The starting design was a nanobody against a DUF1801 domain-containing protein from a Chloroflexota bacterium. Every structure and binding effect here was inferred by computation, not observed.

Target: MAAEEISLAQHLKQIPAKVRPTFQAARATVRAAAPAAREIVCAGGPPRSKTYMWKIVRYAVGGANVAGIGVFPTYATLFFYRGRELDDGSGLLEGGGKEMRFIRLRTPADVERPAVKRLLRKGFQLGRPAKDR

Starting nanobody: QVQLQESGGGLVQPGGSLRLSCAASGSIFKDFNMGWYRQDPGKGRELVALIYVSGSTNYAGSVKGRFTISRDNAKNTVYLEMSSLKPEDTAVYYCNAFAQMLPDVKLEFWGQGTQVTVSS

Folding the sequences together gives this model.
């Protein structure tokens, strides 16, 4: 099933309470790093797994998706569409897919780490149209 | 951080059986769907079997009825029980962990692979 765009308020109600503070911290940090990015709040269609509602927030610049925040029962993920191209030496980026990389965030303090903020800035710089750089 | 480690491959005669195991580290197991893929030299990886977080399974037509995938959440391990093995089952078998959140948003990990050779 295809994703359906929903309101932020609906998204927040569907996030597990133990992850909600971490999600809100991640959202605030992304918005500070990329205030011009379009925020797209989605209710994913049911996956083939029936355990989780796949709820994500995506961030686009110039019509291209750059990053997003995913929600699991006990942690959030900050993911980058072109994450393979991000190399900050921090060791925080995970994933073995072709391009996408992500960071697991378990607490608001995880979001505040300087390496996370640096990766966000680099990720949005990578995703910007060349003339805006 | 997350590592998928396959084991249980080897050489077996046609008609034989093998059990592959894939142990996951890094505290992701119960949140991710798991799968087995296989690859012949010079070809792409093909799906063999999937097991979702829900416990639901899916199999490639070529292995249905002969292979069984299962997961043990207490051991963070996924298994592939292979029986009635044929020479065409010869391949490197890879463990995969994935979460598909939207059509264009997939988080995944791959193991290093384990060789299965079915030969008389």
């Amino acid at each position: 099933m295809a994703a359906e765009e929903i309101s932020l308020a609906q998204h927040l109600k569907q996030i597990p309470a133990k992850v909600r503070p971490t999600f809100q911290a991640a959202r605030a940090t992304v918005r500070a790093a990329a205030p011009a990015a379009r925020e797209i709040v989605c209710a994913g269609g049911p996956p083939r797994s029936k355990t989780y509602m796949w709820k994500i927030v995506r961030y686009a610049v110039g019509g291209a998706n750059v990053a997003g925040i995913g929600v699991f029962p006990t942690y959030a993920t900050l993911f980058f569409y072109r994450g393979r191209e991000l190399d900050d030496g921090s060791g925080l980026l995970e994933g073995g897919g072709k391009e996408m990389r992500f960071i697991r965030l378990r607490t608001p303090a995880d979001v505040e780490r300087p390496a996370v903020k640096r990766l966000l800035r680099k990720g949005f710089q990578l995703g910007r149209p060349a003339k805006d750089r | 951080q997350v590592q998928l480690q396959e084991s249980g491959g080897g050489l077996v005669q046609p008609g034989g059986s093998l059990r592959l195991s894939c142990a996951a580290s890094g505290s992701i197991f119960k949140d991710f769907n798991m799968g087995w893929y296989r690859q012949d030299p010079g070809k792409g990886r093909e799906l063999v079997a999937l097991i979702y977080v829900s416990g639901s399974t899916n199999y490639a037509g070529s292995v249905k009825g002969r292979f069984t995938i299962s997961r043990d959440n207490a051991k963070n391990t996924v298994y592939l029980e292979m029986s009635s093995l044929k020479p065409e089952d010869t391949a490197v078998y890879y463990c995969n962990a994935f979460a598909q959140m939207l059509p264009d948003v997939k988080l995944e990990f791959w193991g290093q692979g384990t060789q299965v050779t079915v030969s008389s």

Numbering runs sequentially along each chain, without an antibody scheme. The binder's CDR3 lay across the target's strands, with Met101, Val105 and Leu107 against a hydrophobic surface that included target Ile56, Phe72, Phe79 and Met100. CDR1 reached target Tyr52, Phe72, Tyr75 and Arg104, while CDR2 met the target's Arg48 and Ser49.

## Mutant 1: S54M

Binder Ser54, in CDR2, only grazed target Lys50. With S54M, the predicted interaction suffered badly. No reliable pose emerged, and the starting design remained the incumbent. Methionine may have been too bulky, though so slight an original contact explained little.

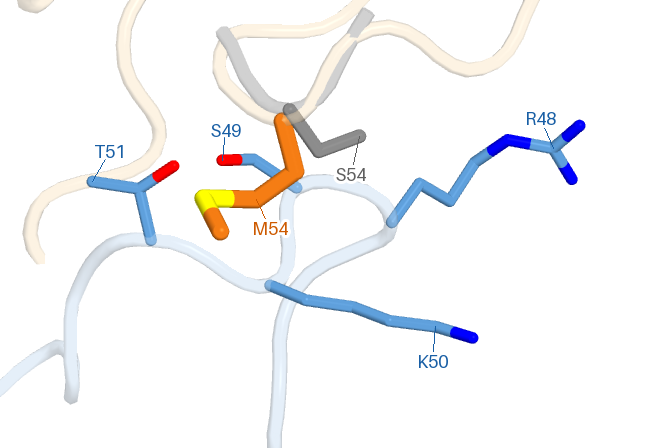
S54M near target Arg48, Ser49, Lys50 and Thr51, with the old side chain gray, the new one orange and target residues blue. Each close-up shows one of several predicted models, with close polar atoms joined by dashes; the text goes by what most predictions agree on, which may be fewer bonds.

## Mutant 2: D31I

Binder Asp31, in CDR1, hydrogen-bonded to target Tyr52 and Tyr75 and rested against Phe72. Carrying D31I, the nanobody was predicted to bind far more weakly than the incumbent. It could not be placed with confidence. Isoleucine cannot accept hydrogen bonds from tyrosine hydroxyls, which may have contributed.

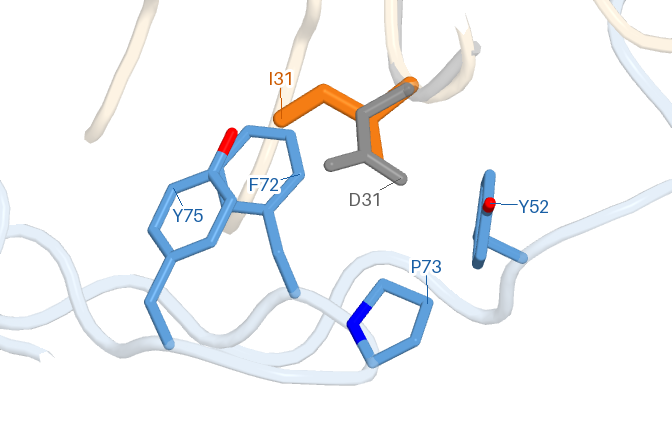
D31I beside target Tyr52, Phe72, Pro73 and Tyr75.

## Mutant 3: D31E/D104T

This mutant changed Asp31 again, along with the binder's CDR3 residue Asp104, which formed a salt bridge with target Arg58. Per the model, D31E/D104T probably lowered affinity sharply, and the pose was uncertain. Glutamate keeps the charge but reaches farther, while threonine gives up the salt bridge. Either could have been responsible.

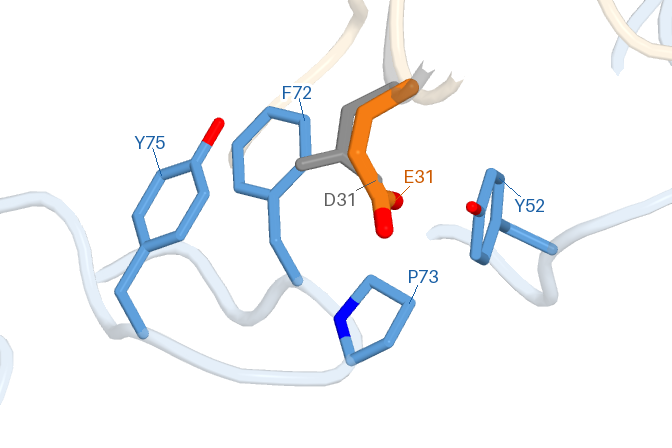
D31E, one of the pair, with target Tyr52, Phe72 and Tyr75.

## Mutant 4: L102A

Binder Leu102, in CDR3, contacted target Ala3, Cys42, Ile56 and Arg58. For the L102A variant, the computed strength of binding grew, making it the incumbent.

Ala102 lay against target Trp54 instead. Binder Asp104 gained a hydrogen bond to target Tyr81 and binder Trp110 met target Gly96, although binder Val105 lost touch with target Ile56. The smaller side chain probably let the loop settle differently, so leucine's longer list of neighbours need not have meant a better fit.

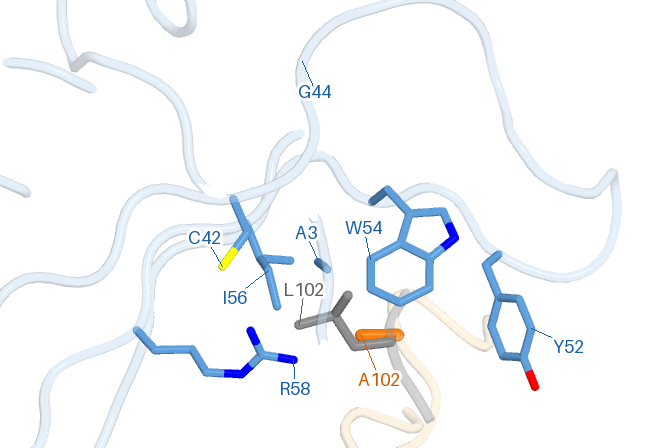
L102A among target Ala3, Cys42, Trp54, Ile56 and Arg58.

## Mutant 5: K106R

Binder Lys106, in CDR3, just brushed target Met100. The modelled interaction benefited from K106R, which was carried forward alongside L102A. Arg106 touched Met100 just as lightly, and the only new contact was between binder Ser56 and target Lys50. The local contacts did not explain the gain.

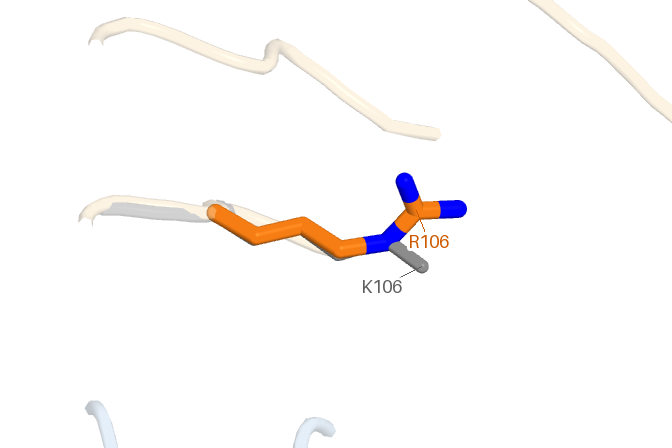
K106R, with no target residue close enough to be drawn.

## Mutant 6: N58K/M101F

Binder Asn58, in CDR2, had no lasting contact with the target. Binder Met101 by now sat against target Met53, Ile56, Gly70 and Phe72, with a backbone hydrogen bond to Trp54. Carrying N58K/M101F, the nanobody was predicted to bind more strongly than the incumbent, and both substitutions were kept.

Phe101 retained those contacts, reached target Val71 and added a backbone hydrogen bond with Met53. Lys58 found no steady partner, and binder Ser27 lost a hydrogen bond to target Arg104. The aromatic ring plausibly filled this hydrophobic site better, but neither substitution was tested alone.

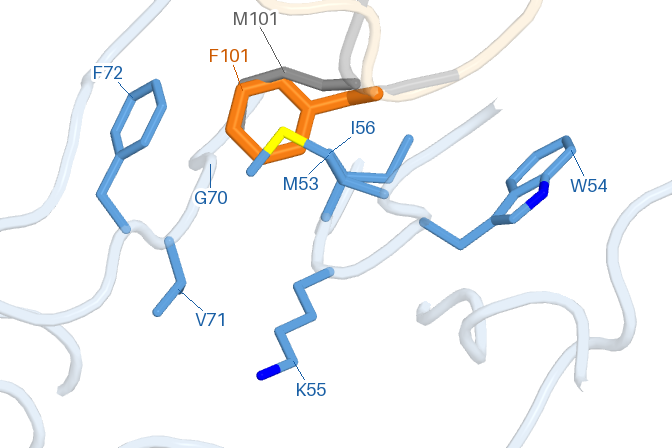
M101F against target Met53, Trp54, Ile56, Gly70, Val71 and Phe72.

## Mutant 7: S54K/F109N

Binder Ser54 now made no steady contact, whereas binder Phe109, late in CDR3, rested on target Glu94, Gly95 and Phe102. Per the model, S54K/F109N probably cut affinity severely. No dependable pose was found. Asparagine would be a poor replacement for a ring lying on glycine backbone and another aromatic, but position 54 had already proved sensitive on its own.

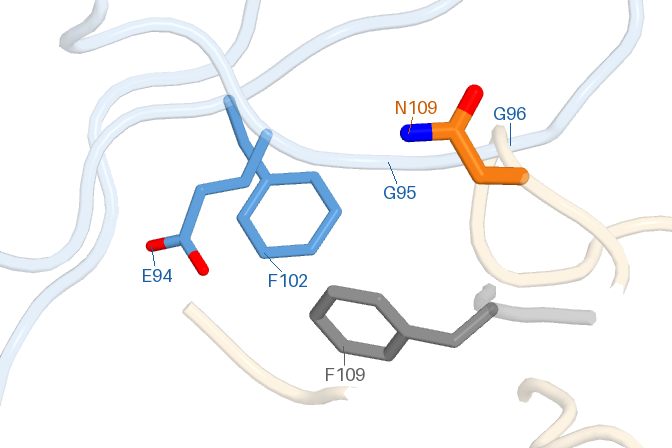
F109N beside target Glu94, Gly95, Gly96 and Phe102.

## Mutant 8: Q100V/F101I

Binder Gln100 lay against target Tyr52 and, like its neighbour Phe101 in the hydrophobic site, hydrogen-bonded to the backbone of target Met53. For the Q100V/F101I variant, predicted binding strength shrank greatly.

Val100 only skimmed target Thr51, Tyr52 and Met53. Ile101 touched Met53, Ile56, Phe72 and Phe79, but no longer Gly70 or Val71. Both positions lost their backbone hydrogen bonds, and binder Phe109 slipped off target Gly95. Two adjacent β-branched residues may have disturbed the backbone pairing, though their effects could not be separated.

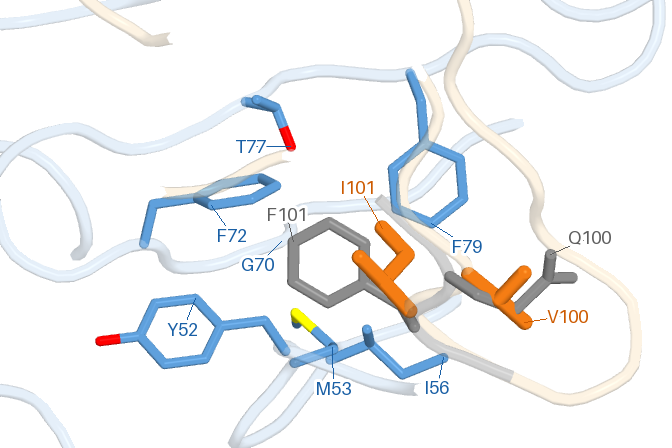
Q100V/F101I with target Tyr52, Met53, Ile56, Gly70, Phe72 and Phe79.

## Mutant 9: S54W

Here binder Ser54, still without a regular partner, became tryptophan. The computed interaction suffered heavily with S54W, and the new ring made only glancing contact with target Tyr52. Every replacement tried here was larger than serine, which suggested a need for something small, although the contacts did not show why.

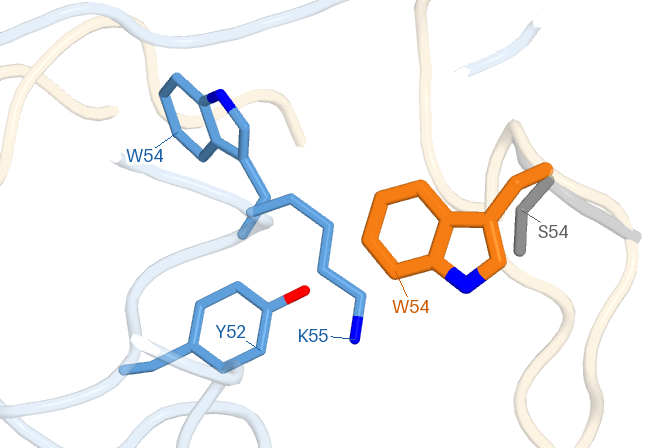
S54W near target Tyr52, Trp54 and Lys55.

## Mutant 10: V105F

Binder Val105, in CDR3, nestled against target Phe79 and Met100. Carrying V105F, the nanobody was expected to be a much weaker binder than the incumbent. Phe105 kept both contacts and added target Ile56, so lost packing was not the explanation. The ring may have strained a site better sized for valine.

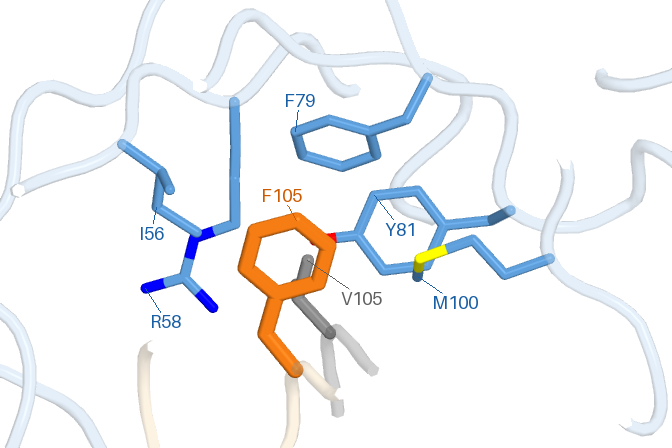
V105F among target Ile56, Arg58, Phe79, Tyr81 and Met100.

## Mutant 11: A99S/D104R

Binder Ala99 touched target Phe72. Binder Asp104 paired with target Arg58 and both hydrogen-bonded to and leaned on Tyr81. Per the model, A99S/D104R probably reduced affinity steeply, leaving no trustworthy pose. Arginine facing Arg58 would turn attraction into repulsion, and serine would put a hydroxyl against a hydrophobic ring. Neither effect was isolated.

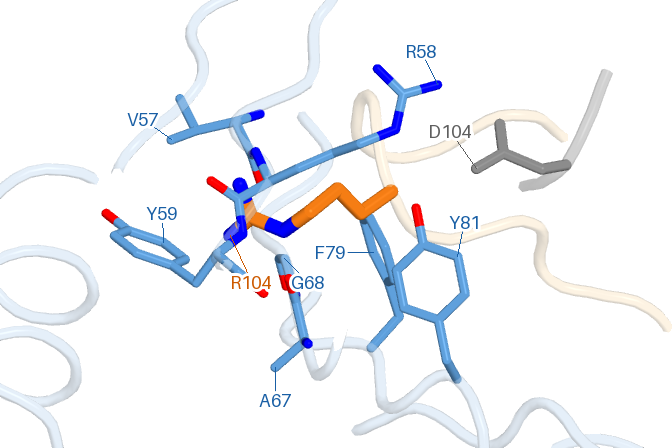
D104R near target Arg58, Tyr59, Phe79 and Tyr81.

## Mutant 12: D31V/F101V

In the incumbent, binder Asp31 simply rested on target Phe72, while binder Phe101 spanned target Met53, Ile56 and Gly70 through Phe72. For the D31V/F101V variant, modelled binding strength fell drastically, and the complex could not be reliably posed. Valine probably underfilled the ring's site, but a branched hydrophobic residue at position 31 had already fared badly alone.

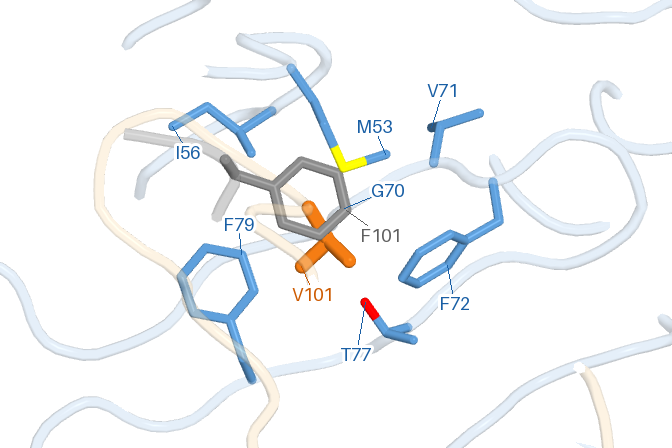
F101V with target Met53, Ile56, Gly70, Val71 and Phe72.

## Mutant 13: F32V

Binder Phe32, in CDR1, lay against target Phe72. The predicted interaction suffered greatly with F32V. Val32 made no steady contact, and binder Leu107 also lost its hold on Phe72. The ring thus seemed to support a hydrophobic cluster that valine was too short to complete.

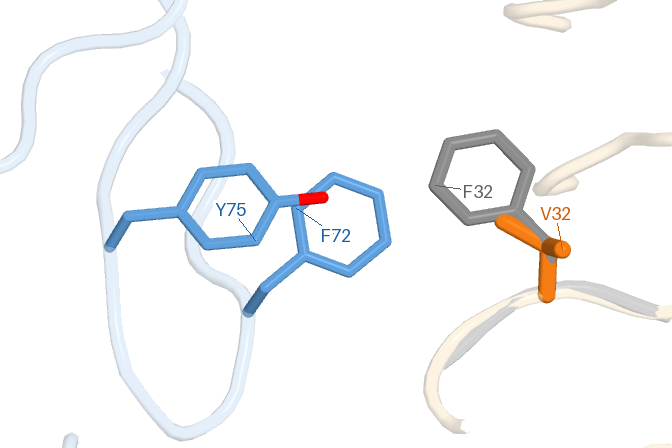
F32V beside target Phe72 and Tyr75.

## Mutant 14: Y52D

Binder Tyr52, in CDR2, had contacted target Arg48 and Ser49 at the start but now only grazed Lys50. Carrying Y52D, the nanobody was predicted to bind about as well as the incumbent, which stayed in place. Asp52 formed no lasting contact, not even a salt bridge with Lys50. The tyrosine had apparently become peripheral.

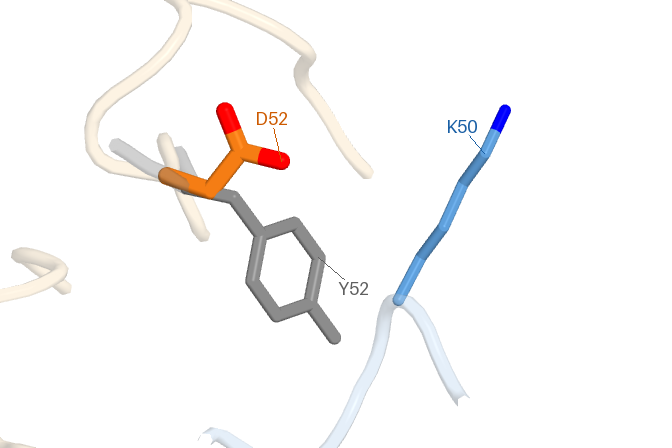
Y52D near target Lys50.

## Mutant 15: V105Q

This time binder Val105, set against target Phe79 and Met100, became glutamine. Per the model, V105Q probably lowered affinity by a wide margin.

Gln105 only brushed target Tyr81 and Met100. Binder Asp104 lost its salt bridge with target Arg58, and binder Phe101 came away from target Gly70 and Val71. Taken with V105F, this suggested that a compact, nonpolar residue here helped seat the surrounding loop.

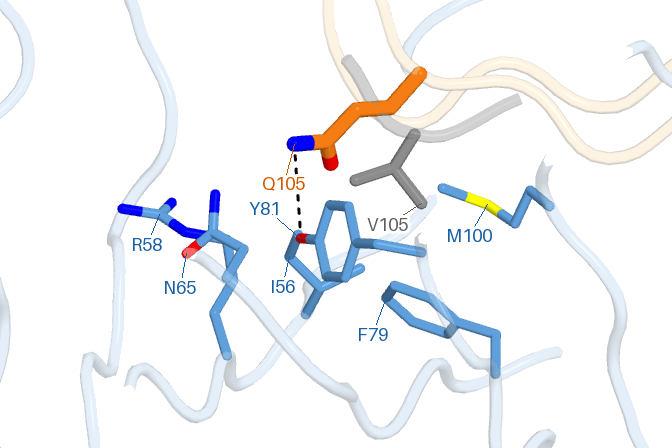
V105Q among target Ile56, Arg58, Phe79, Tyr81 and Met100.

## The final design

The best design was mutant 6, carrying N58K/M101F/L102A/K106R. It was predicted to bind far better than the starting nanobody, with a confidently modelled interface.

Final nanobody: QVQLQESGGGLVQPGGSLRLSCAASGSIFKDFNMGWYRQDPGKGRELVALIYVSGSTKYAGSVKGRFTISRDNAKNTVYLEMSSLKPEDTAVYYCNAFAQFAPDVRLEFWGQGTQVTVSS

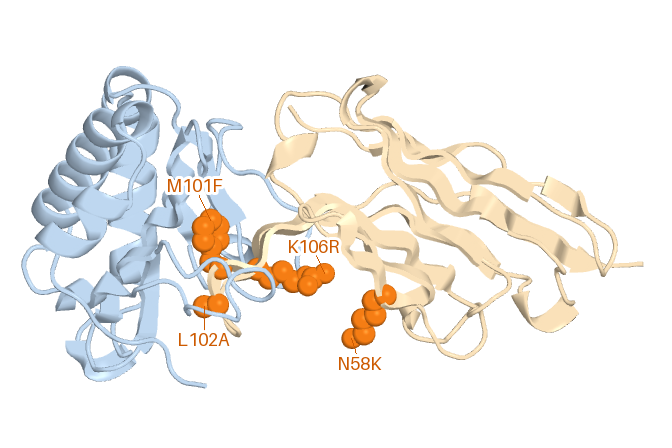
The final complex, with the target pale blue, the binder pale orange and the substituted side chains as orange spheres.

The predictions favored a CDR3 fitted closely to the target's hydrophobic strands, with backbone hydrogen bonds to target Met53, Trp54 and Gly96. On the binder, they favored a small residue at 102, valine at 105 and an aromatic ring at 32, which joined Ala99 and Leu107 around target Phe72. Phenylalanine at 101 and 109 and an aspartate at 104, facing target Arg58 and Tyr81, also looked important, though these were only changed in pairs. Arginine was preferred to lysine at 106 for unclear reasons, and Tyr52 appeared dispensable.

The changes to avoid, by these predictions, were enlarging binder Ser54, replacing Asp31 with a branched hydrophobic residue, shrinking Phe32, and putting a bulky or polar side chain at 105.